The surface covered by the binder in this study was a patchwork of strand, loop and helix, where the two ends of the target chain lay near each other and nonpolar side chains mingled with charged ones. The target was KdsC, a 3-deoxy-D-manno-octulosonate 8-phosphate phosphatase from Eubacteriales, and the binder was a nanobody. All structures and binding effects described here came from a predictive model, not from laboratory tests.

Target sequence: MSFKLLVMDVDGTLTDGKIYITEKGEAFKAFDVKDGYGIKNILHNIGMKSAIITGRISEIVERRAQELEVDWVYQGVADKRECLQNLMDKHRYTKEEVIYVGDDLNDLECMQMAGYSCCPADAHERIKEIADYVAGKCGGAGAVREVIDMLNAKEYREQGGLK

Starting nanobody: QVQLQESGGGLVQAGGSLRLSCAASGRTSSLRAMAWFRQTPGKEREFVAAILLLRGTTLYADSVKGRLTISRGNAKNTVSLQMNVLKPDDTAVYYCAASENGRIYDYDYWGQGTQVTVSS

Predicted complex (target, then binder):
């Protein structure tokens, strides 16, 4: 078994789904540091690449993704399914190599394209019904880190923890 | 609560085939994944294959891809492992496992195991 790519939504997956808007546009986003450690450090150590696909355009997302060394960032995406298909074709990822984490109905098709689909605990009920794995943690509160830790579980056991 | 029962193990010559079966009983409607693991004496339990029950997606260890096939069995709540072109290194106790939350490396329920022995 060799997953190679983790693809993530942002709002409601890496965040709690609240958006903070003023008359001048987006004010801020809040991210969980545990997700960040998972994306930047743990994925690298287990040989996986990362991608973000989001319908919104946000300089804040761009800066966070650079900080975490996310390999591919797609913002302003109208059709997430087509975007994911193009990414997979360009870099020659097969379905069974791809994990997708999403939280709402606009993630449905991408979740079906992935070999393993995951969602946060507070994802839309229909998304929770079709996800292969439903995390115990919520979006922006460690759900993505929980998925990453699950992928890394064999290495924790091999490093001398009690079985 | 879920109980798992493996069957189909036995002795086979190298290059031969076996088909393992695992029947799940109890509260099986909550299961999201089923898998096969194997273990030789003195070694850690090794992942072999999994099936994600909602979509039927299959996942394989690299060491067995192309030779071993996991699928749903003909009977309700049953999964099978078709094992082809068997090698002496495939000799192990094979365990069925099942997961309620869909985790693919850490499983909630385990069977008692069935021995597969491949002679050279």
């Amino acid at each position: 078994m060799s997953f190679k790519l983790l693809v993530m939504d942002v709002d409601g997956t890496l965040t709690d789904g609240k958006i903070y808007i003023t008359e001048k546009g987006e004010a801020f986003k809040a991210f969980d540091v545990k997700d960040g450690y998972g994306i930047k450090n743990i994925l690298h150590n287990i040989g996986m690449k990362s991608a973000i696909i989001t319908g919104r355009i946000s300089e804040i997302v761009e800066r966070r993704a650079q900080e975490l060394e996310v390999d591919w960032v797609y913002q302003g995406v109208a059709d997430k399914r087509e975007c994911l298909q193009n990414l997979m074709d360009k870099h020659r990822y097969t379905k069974e190599e791809v994990i997708y984490v999403g939280d709402d109905l606009n993630d449905l098709e991408c979740m079906q394209m992935a070999g393993y689909s995951c969602c946060p605990a507070d994802a839309h009920e229909r998304i929770k019904e079709i996800a292969d794995y439903v995390a115990g943690k919520c979006g922006g509160a460690g759900a993505v880190r929980e998925v990453i830790d699950m992928l890394n579980a064999k290495e924790y056991r091999e490093q001398g923890g009690l079985k | 609560q879920v109980q798992l029962q493996e069957s189909g193990g036995g002795l086979v010559q190298a290059g031969g085939s076996l088909r393992l079966s695992c029947a799940a009983s109890g509260r099986t409607s909550s299961l999201r994944a089923m898998a096969w693991f194997r273990q030789t004496p003195g070694k850690e339990r090794e992942f072999v294959a999994a099936i994600l029950l909602l979509r039927g997606t299959t996942l394989y260890a690299d060491s067995v891809k192309g030779r071993l096939t996991i699928s749903r069995g003909n009977a309700k709540n049953t999964v099978s492992l078709q094992m082809n072109v068997l090698k002496p290194d495939d000799t192990a106790v094979y365990y069925c496992a099942a997961s309620e939350n869909g985790r693919i490396y850490d499983y909630d329920y385990w069977g008692q195991g069935t021995q597969v022995t491949v002679s050279s």

Residues were numbered sequentially along each chain, without an antibody numbering scheme. Each mutant was compared with the parent sequence, meaning the best design up to that point. All mutations were in the binding loops (CDRs) of the nanobody.

## Mutant 1: positions 104 and 105

With proline in place of Ile104 and asparagine in place of Tyr105, the nanobody was predicted to bind far worse. In the parent's CDR3, Ile104 had rested against the target's Met1, Phe3 and Tyr116, and Tyr105 against Met1, Met150 and Leu151. The mutant could not be placed reliably. Lost hydrophobic contact was a plausible cause, although either mutation could have been responsible.

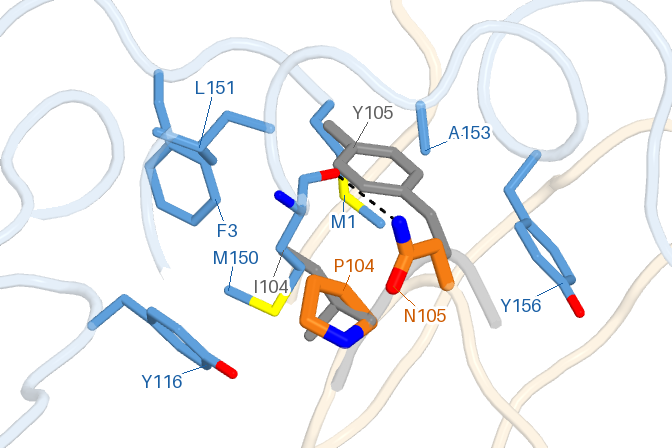
Ile104 to proline and Tyr105 to asparagine near target Met1, Tyr116 and Met150, with old side chains gray, new ones orange and target residues blue. The close-ups each come from a single predicted structure, whose polar contacts are dashed; some don't hold up in repeat predictions, and the text doesn't count them.

## Mutant 2: positions 103 and 104

The model suggested that glycine in place of Arg103, with proline in place of Ile104, severely hindered recognition. Arg103 had lain against the target's Tyr133 and Met150. Glycine has no side chain to cover them and proline constrains the backbone, but with no dependable complex their effects could not be separated.

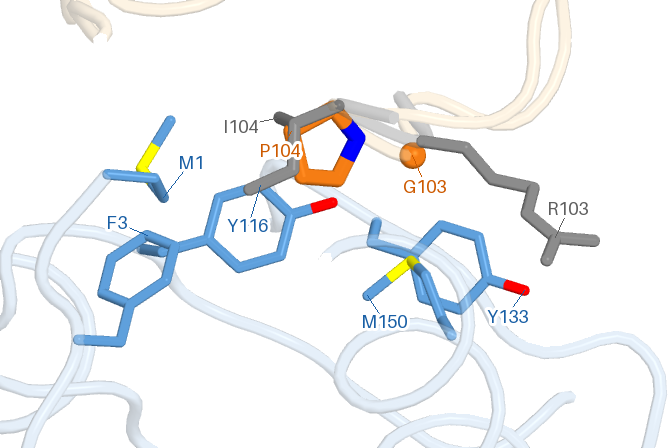
Arg103 to glycine and Ile104 to proline near target Phe3, Tyr116, Tyr133 and Met150.

## Mutant 3: position 104

Relative to the parent sequence, asparagine in place of Ile104 was expected to bind far worse. This mutation alone left the binding mode uncertain. Asparagine is close to isoleucine in size, so the likely difficulty was polarity: an amide buried among the target's Met1, Phe3 and Tyr116 would give up water with little in return.

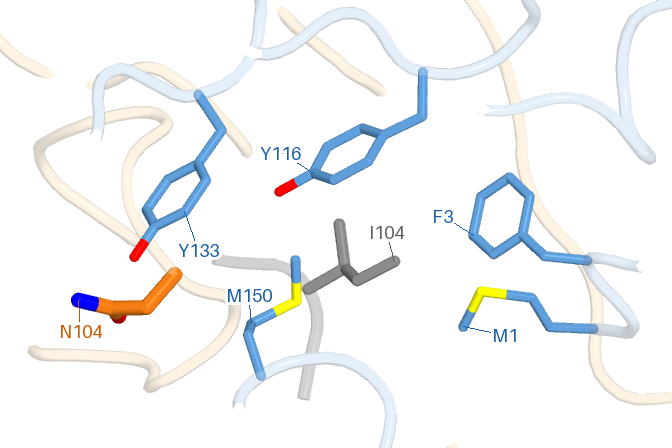
Ile104 to asparagine, overlaid on the parent's pose near target Met1, Phe3 and Tyr116.

## Mutant 4: positions 32 and 102

For the binder carrying lysine in place of Arg32 and threonine in place of Gly102, predicted association was on par with the parent. Lys32, in CDR1, gave up the arginine's hydrogen bond to the backbone of target Ala131. Thr102 kept its backbone bond to target Tyr116 and added a bond to the backbone of Asp132.

The nanobody also shifted. Its Arg55 traded bonds to the backbone of target Met111, Gln112 and Ala114 for a bond to Ser117, while its Thr57 bonded to Asp132. Gains and losses apparently cancelled, and the parent was retained.

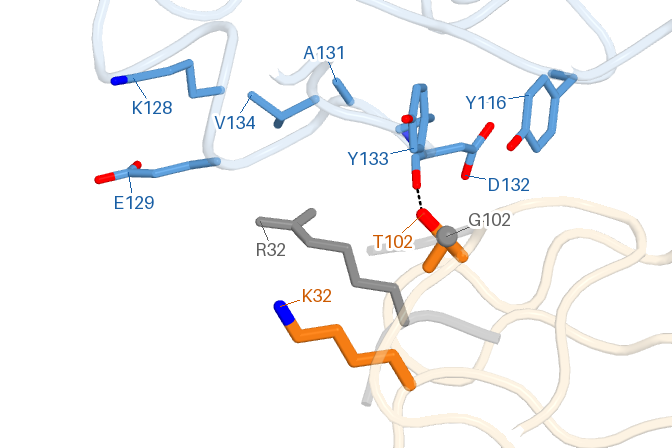
Arg32 to lysine and Gly102 to threonine near target Tyr116, Ala131 and Asp132.

## Mutant 5: positions 59 and 102

Isoleucine in place of Leu59, with lysine in place of Gly102, amounted to a large predicted setback. Leu59, in CDR2, had touched the target's Met1 and Phe3, and Gly102 had bonded to Tyr116. No trustworthy arrangement emerged. A long, charged lysine may have been harder to accommodate than threonine, but the branching of isoleucine could also have mattered.

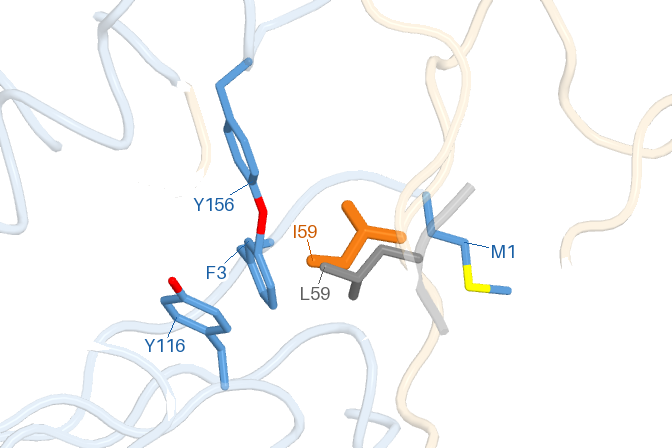
Leu59 to isoleucine near target Met1, Phe3 and Tyr116.

## Mutant 6: positions 55 and 104

With glycine in place of Arg55 and methionine in place of Ile104, computed affinity fell sharply. Arg55, in CDR2, had formed a salt bridge with target Asp132 and hydrogen bonds to the backbone of Met111, Gln112 and Ala114, despite the nearby positive charge of Lys95. Glycine could supply none of these. The complex became ill defined, leaving the effect of methionine unknown.

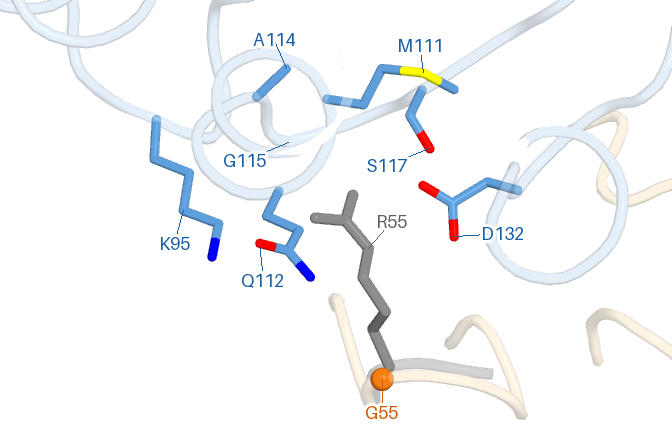
Arg55 to glycine, overlaid on the parent's pose near target Met111, Gln112, Ala114 and Asp132.

## Mutant 7: position 52

For the variant with proline in place of Leu52, the modelled interface was far weaker. The leucine had leaned on the target's Tyr116 and Asp132, and the mutant found no convincing position. Proline probably removed that packing and may also have distorted CDR2, which carried Arg55.

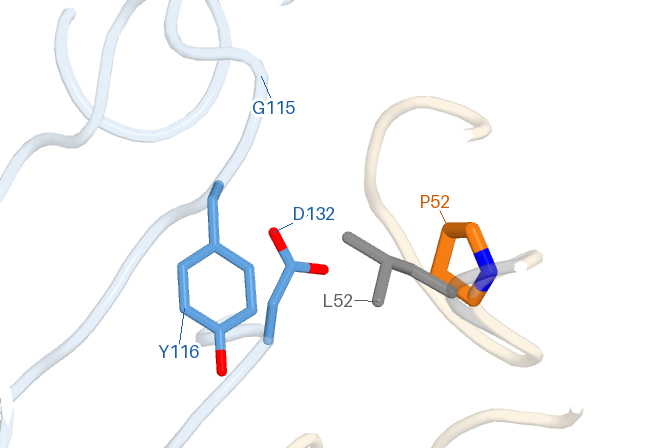
Leu52 to proline, overlaid on the parent's pose near target Tyr116 and Asp132.

## Mutant 8: positions 55 and 59

According to the model, tyrosine in place of Arg55, with tryptophan in place of Leu59, greatly impaired recognition. Tyrosine could not form the salt bridge to target Asp132, and tryptophan may have crowded target Met1 and Phe3. Without a reliable structure, neither explanation could be singled out.

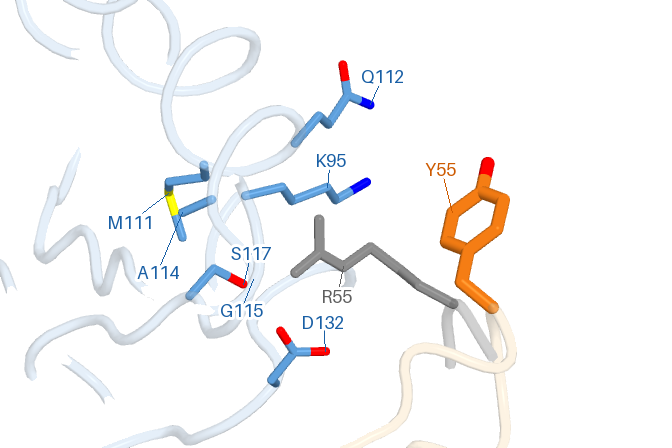
Arg55 to tyrosine, overlaid on the parent's pose near target Lys95, Ala114 and Asp132.

## Mutant 9: positions 59 and 106

Compared with the parent, phenylalanine in place of Leu59, with tryptophan in place of Asp106, was predicted to bind about the same. Phe59 met the same target residues as leucine, Met1 and Phe3. Asp106 had only grazed target Arg157, and Trp106 only grazed Glu158. The extra bulk seemed to buy nothing, and neither mutation was kept.

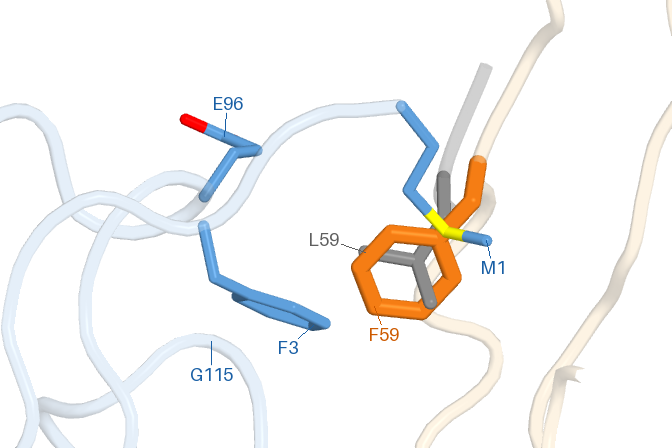
Leu59 to phenylalanine near target Met1 and Phe3.

## Mutant 10: position 55

For the binder carrying serine in place of Arg55, association was strongly disfavored in the prediction. The docking became unreliable with no second mutation involved. Serine can donate a hydrogen bond, but it presumably lacked the reach and charge to engage both target Asp132 and the backbone from Met111 to Ala114.

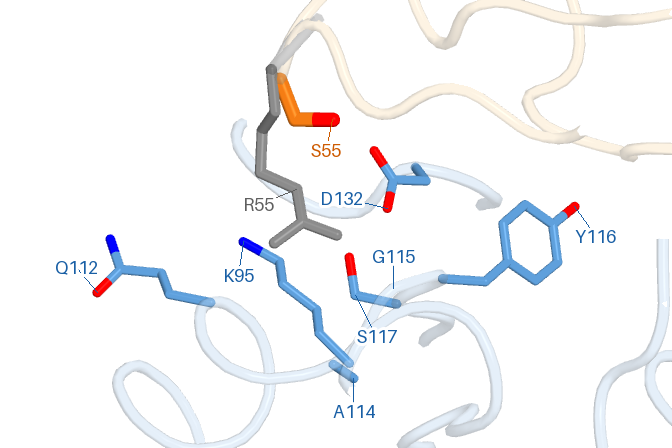
Arg55 to serine, overlaid on the parent's pose near target Gln112, Ala114 and Asp132.

## Mutant 11: positions 54 and 104

Lysine in place of Leu54, with leucine in place of Ile104, was a predicted improvement. Like the leucine before it, Lys54 only skirted target Glu129, Ile130 and Ala131, though it now also approached Asp132. Leu104 stayed on target Tyr116 but exchanged Met1 and Phe3 for Met150 and Tyr156. The nanobody's Tyr105 gained target Ala153 and Glu155, while it and Phe47 lost Met1.

Leucine may have fitted the hydrophobic patch better, and lysine may have suited its acidic surroundings, but the credit could not be divided. This mutant became the parent sequence.

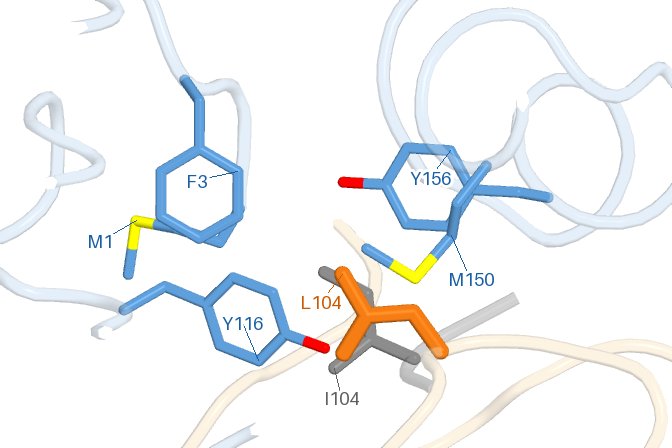
Ile104 to leucine near target Met1, Phe3, Tyr116, Met150 and Tyr156.

## Mutant 12: positions 32 and 57

With tyrosine in place of Arg32 and serine in place of Thr57, affinity was expected to drop steeply. Arg32 had bonded to the backbone of target Lys128 and Ala131 and lain against Val134, whereas Thr57 scarcely reached Gly115. Loss of the arginine was thus the likelier cause, though this was unproven and the mutant gave no firm structure.

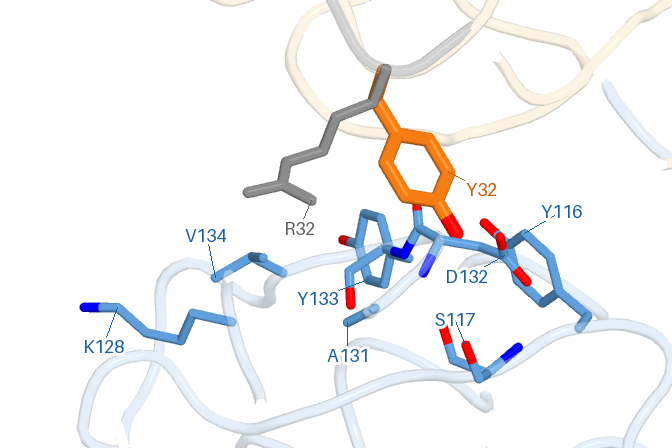
Arg32 to tyrosine, overlaid on the parent's pose near target Lys128, Ala131 and Val134.

## Mutant 13: positions 32 and 55

For the variant with phenylalanine in place of Arg32 and asparagine in place of Arg55, the computed interface was far poorer. Both arginines had donated hydrogen bonds to the target backbone. Phenylalanine has no side-chain donor, and asparagine is short and uncharged. The binding mode was unresolved, and the change at position 55 might have sufficed, as serine had.

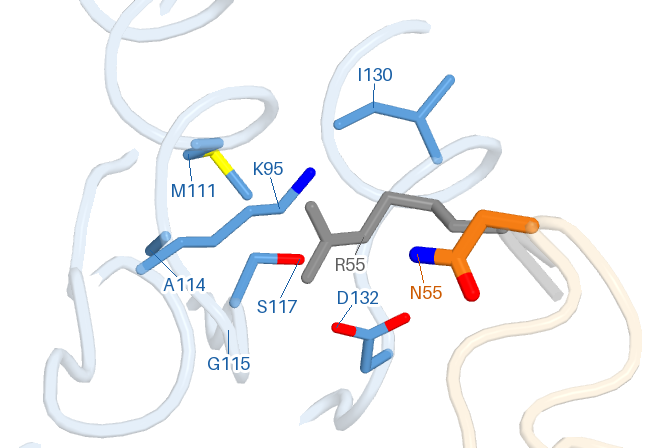
Arg55 to asparagine, overlaid on the parent's pose near target Met111, Gly115 and Asp132.

## Mutant 14: position 103

The model indicated that tyrosine in place of Arg103 hindered recognition. Tyrosine kept the contact with target Tyr133 and added Met150, and the nanobody's Phe47 and Leu104 reached Met1, while its Arg32 lost Val134. These mostly added contacts did not explain the decline, and the arginine stayed.

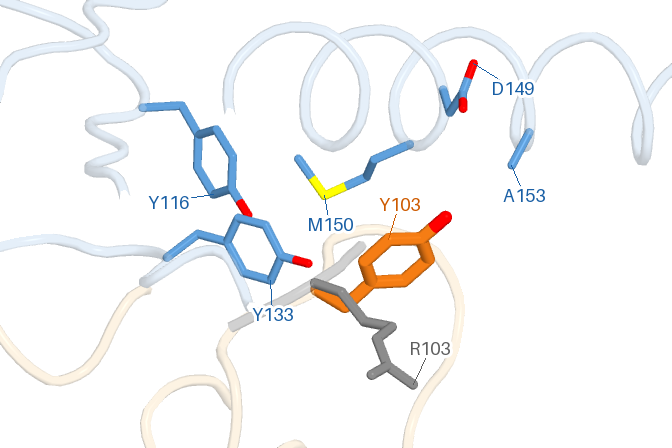
Arg103 to tyrosine near target Tyr133 and Met150.

## Mutant 15: position 54

Relative to the parent, asparagine in place of Lys54 was expected to bind much the same. Where lysine had made only glancing contact, asparagine hydrogen-bonded to the backbone of target Glu129 and Ala131. The nanobody's Arg55 gained a bond to Ser117, and its Arg32 lost Val134. The new bonds may merely have replaced bonds to water, and lysine was retained.

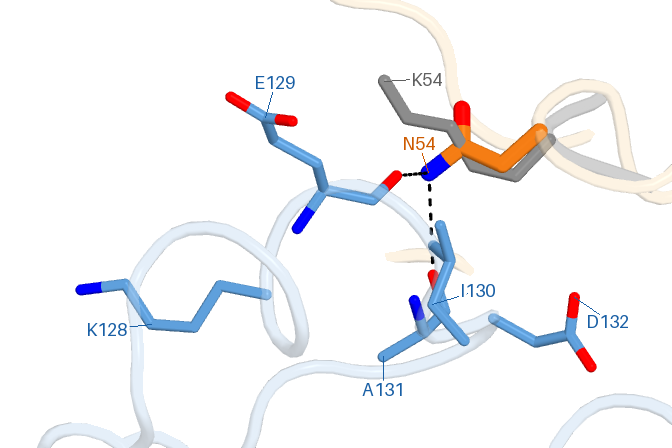
Lys54 to asparagine near target Glu129 and Ala131.

## Mutant 16: positions 54 and 104

For the binder carrying isoleucine in place of Lys54 and proline in place of Leu104, modelled association was heavily disfavored. No credible complex was obtained. Lys54 had been peripheral, whereas Leu104 had nestled among target Tyr116, Met150 and Tyr156. Suspicion therefore fell on proline, although it was never tested alone at this position.

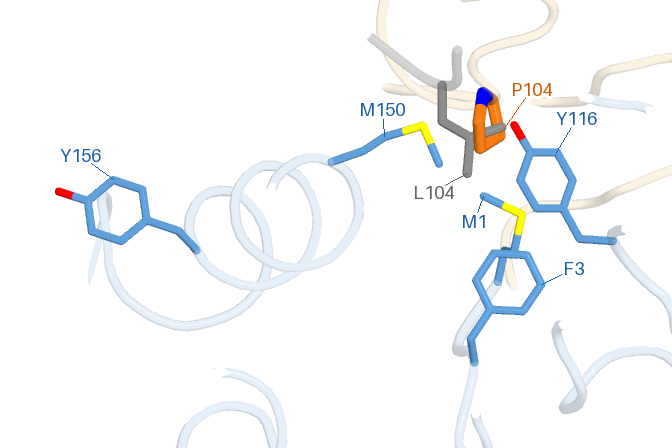
Leu104 to proline near target Tyr116, Met150 and Tyr156.

## Mutant 17: position 105

Phenylalanine in place of Tyr105 brought a computed improvement. The ring stayed against target Glu155 and Tyr156 and exchanged Met150 and Ala153 for Met1. The nanobody's Phe47 also regained Met1, and its Arg103 formed a salt bridge with Glu146. Removing the hydroxyl may have let the ring settle more easily into largely nonpolar surroundings. The mutation was carried into the parent sequence.

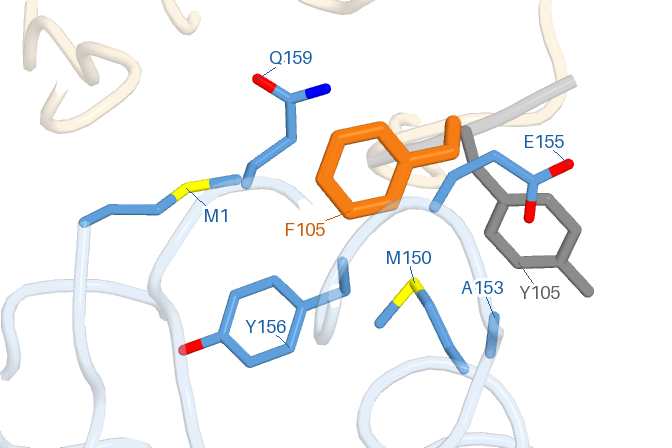
Tyr105 to phenylalanine near target Met1, Met150, Glu155 and Tyr156.

## Mutant 18: position 103

With histidine in place of Arg103, predicted affinity increased. Histidine kept the packing against target Tyr133 and Met150 but gave up the hydrogen bond to Tyr133 and the salt bridge to Glu146. Elsewhere, the nanobody's Lys54 bonded to the backbone of Glu129. A compact ring may have fitted better than arginine or the larger tyrosine, though tyrosine had been tried in a different parent and the contacts alone did not account for the gain. Histidine was kept.

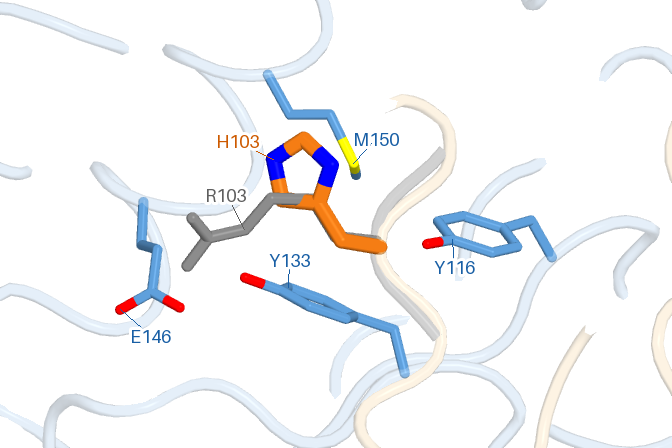
Arg103 to histidine near target Tyr133, Glu146 and Met150.

## The resulting design

The best design overall carried Lys54, His103, Leu104 and Phe105. It was predicted to bind far better than the starting nanobody, with a confidently modelled interface.

Final sequence: QVQLQESGGGLVQAGGSLRLSCAASGRTSSLRAMAWFRQTPGKEREFVAAILLKRGTTLYADSVKGRLTISRGNAKNTVSLQMNVLKPDDTAVYYCAASENGHLFDYDYWGQGTQVTVSS

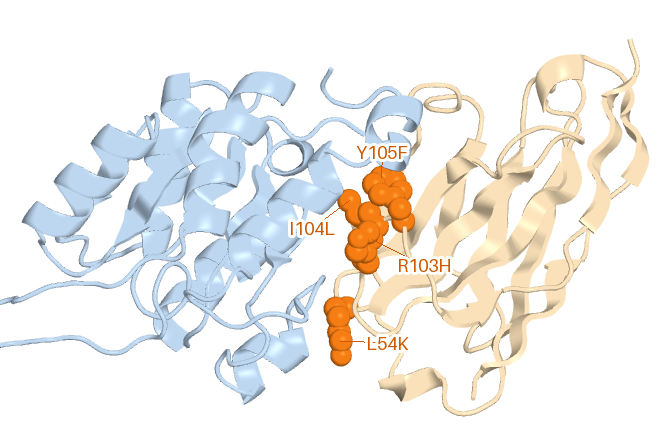
The final complex, with the target pale blue, the nanobody pale orange and side chains differing from the start as orange spheres.

## What the target asked of a binder

The predictions favored nonpolar cover for the patch formed by target Met1, Tyr116, Met150 and Tyr156. The nanobody supplied this with Leu104 and Phe105, supported by Leu52, Leu59 and the framework's Phe47, while the small ring of His103 lay against target Tyr133 and Met150.

They also favored long, positively charged hydrogen-bond donors beside that patch. The nanobody's Arg55 joined target Asp132 to the backbone from Met111 to Gly115, and every mutant lacking it fared far worse. Its Arg32 held the backbone of target Lys128 and Ala131, although lysine was tolerated there alongside Thr102. Position 54 accepted lysine or asparagine, and position 102 bonded to target Tyr116 through its backbone.

The changes to avoid, by these predictions, were replacement of Arg55, proline at 52, asparagine at 104 and tyrosine at 103. Proline at 104 and aromatic residues at 32 were also suspect, though tested only in combination. Added bulk or extra polar bonds gave no assurance of a better predicted interface.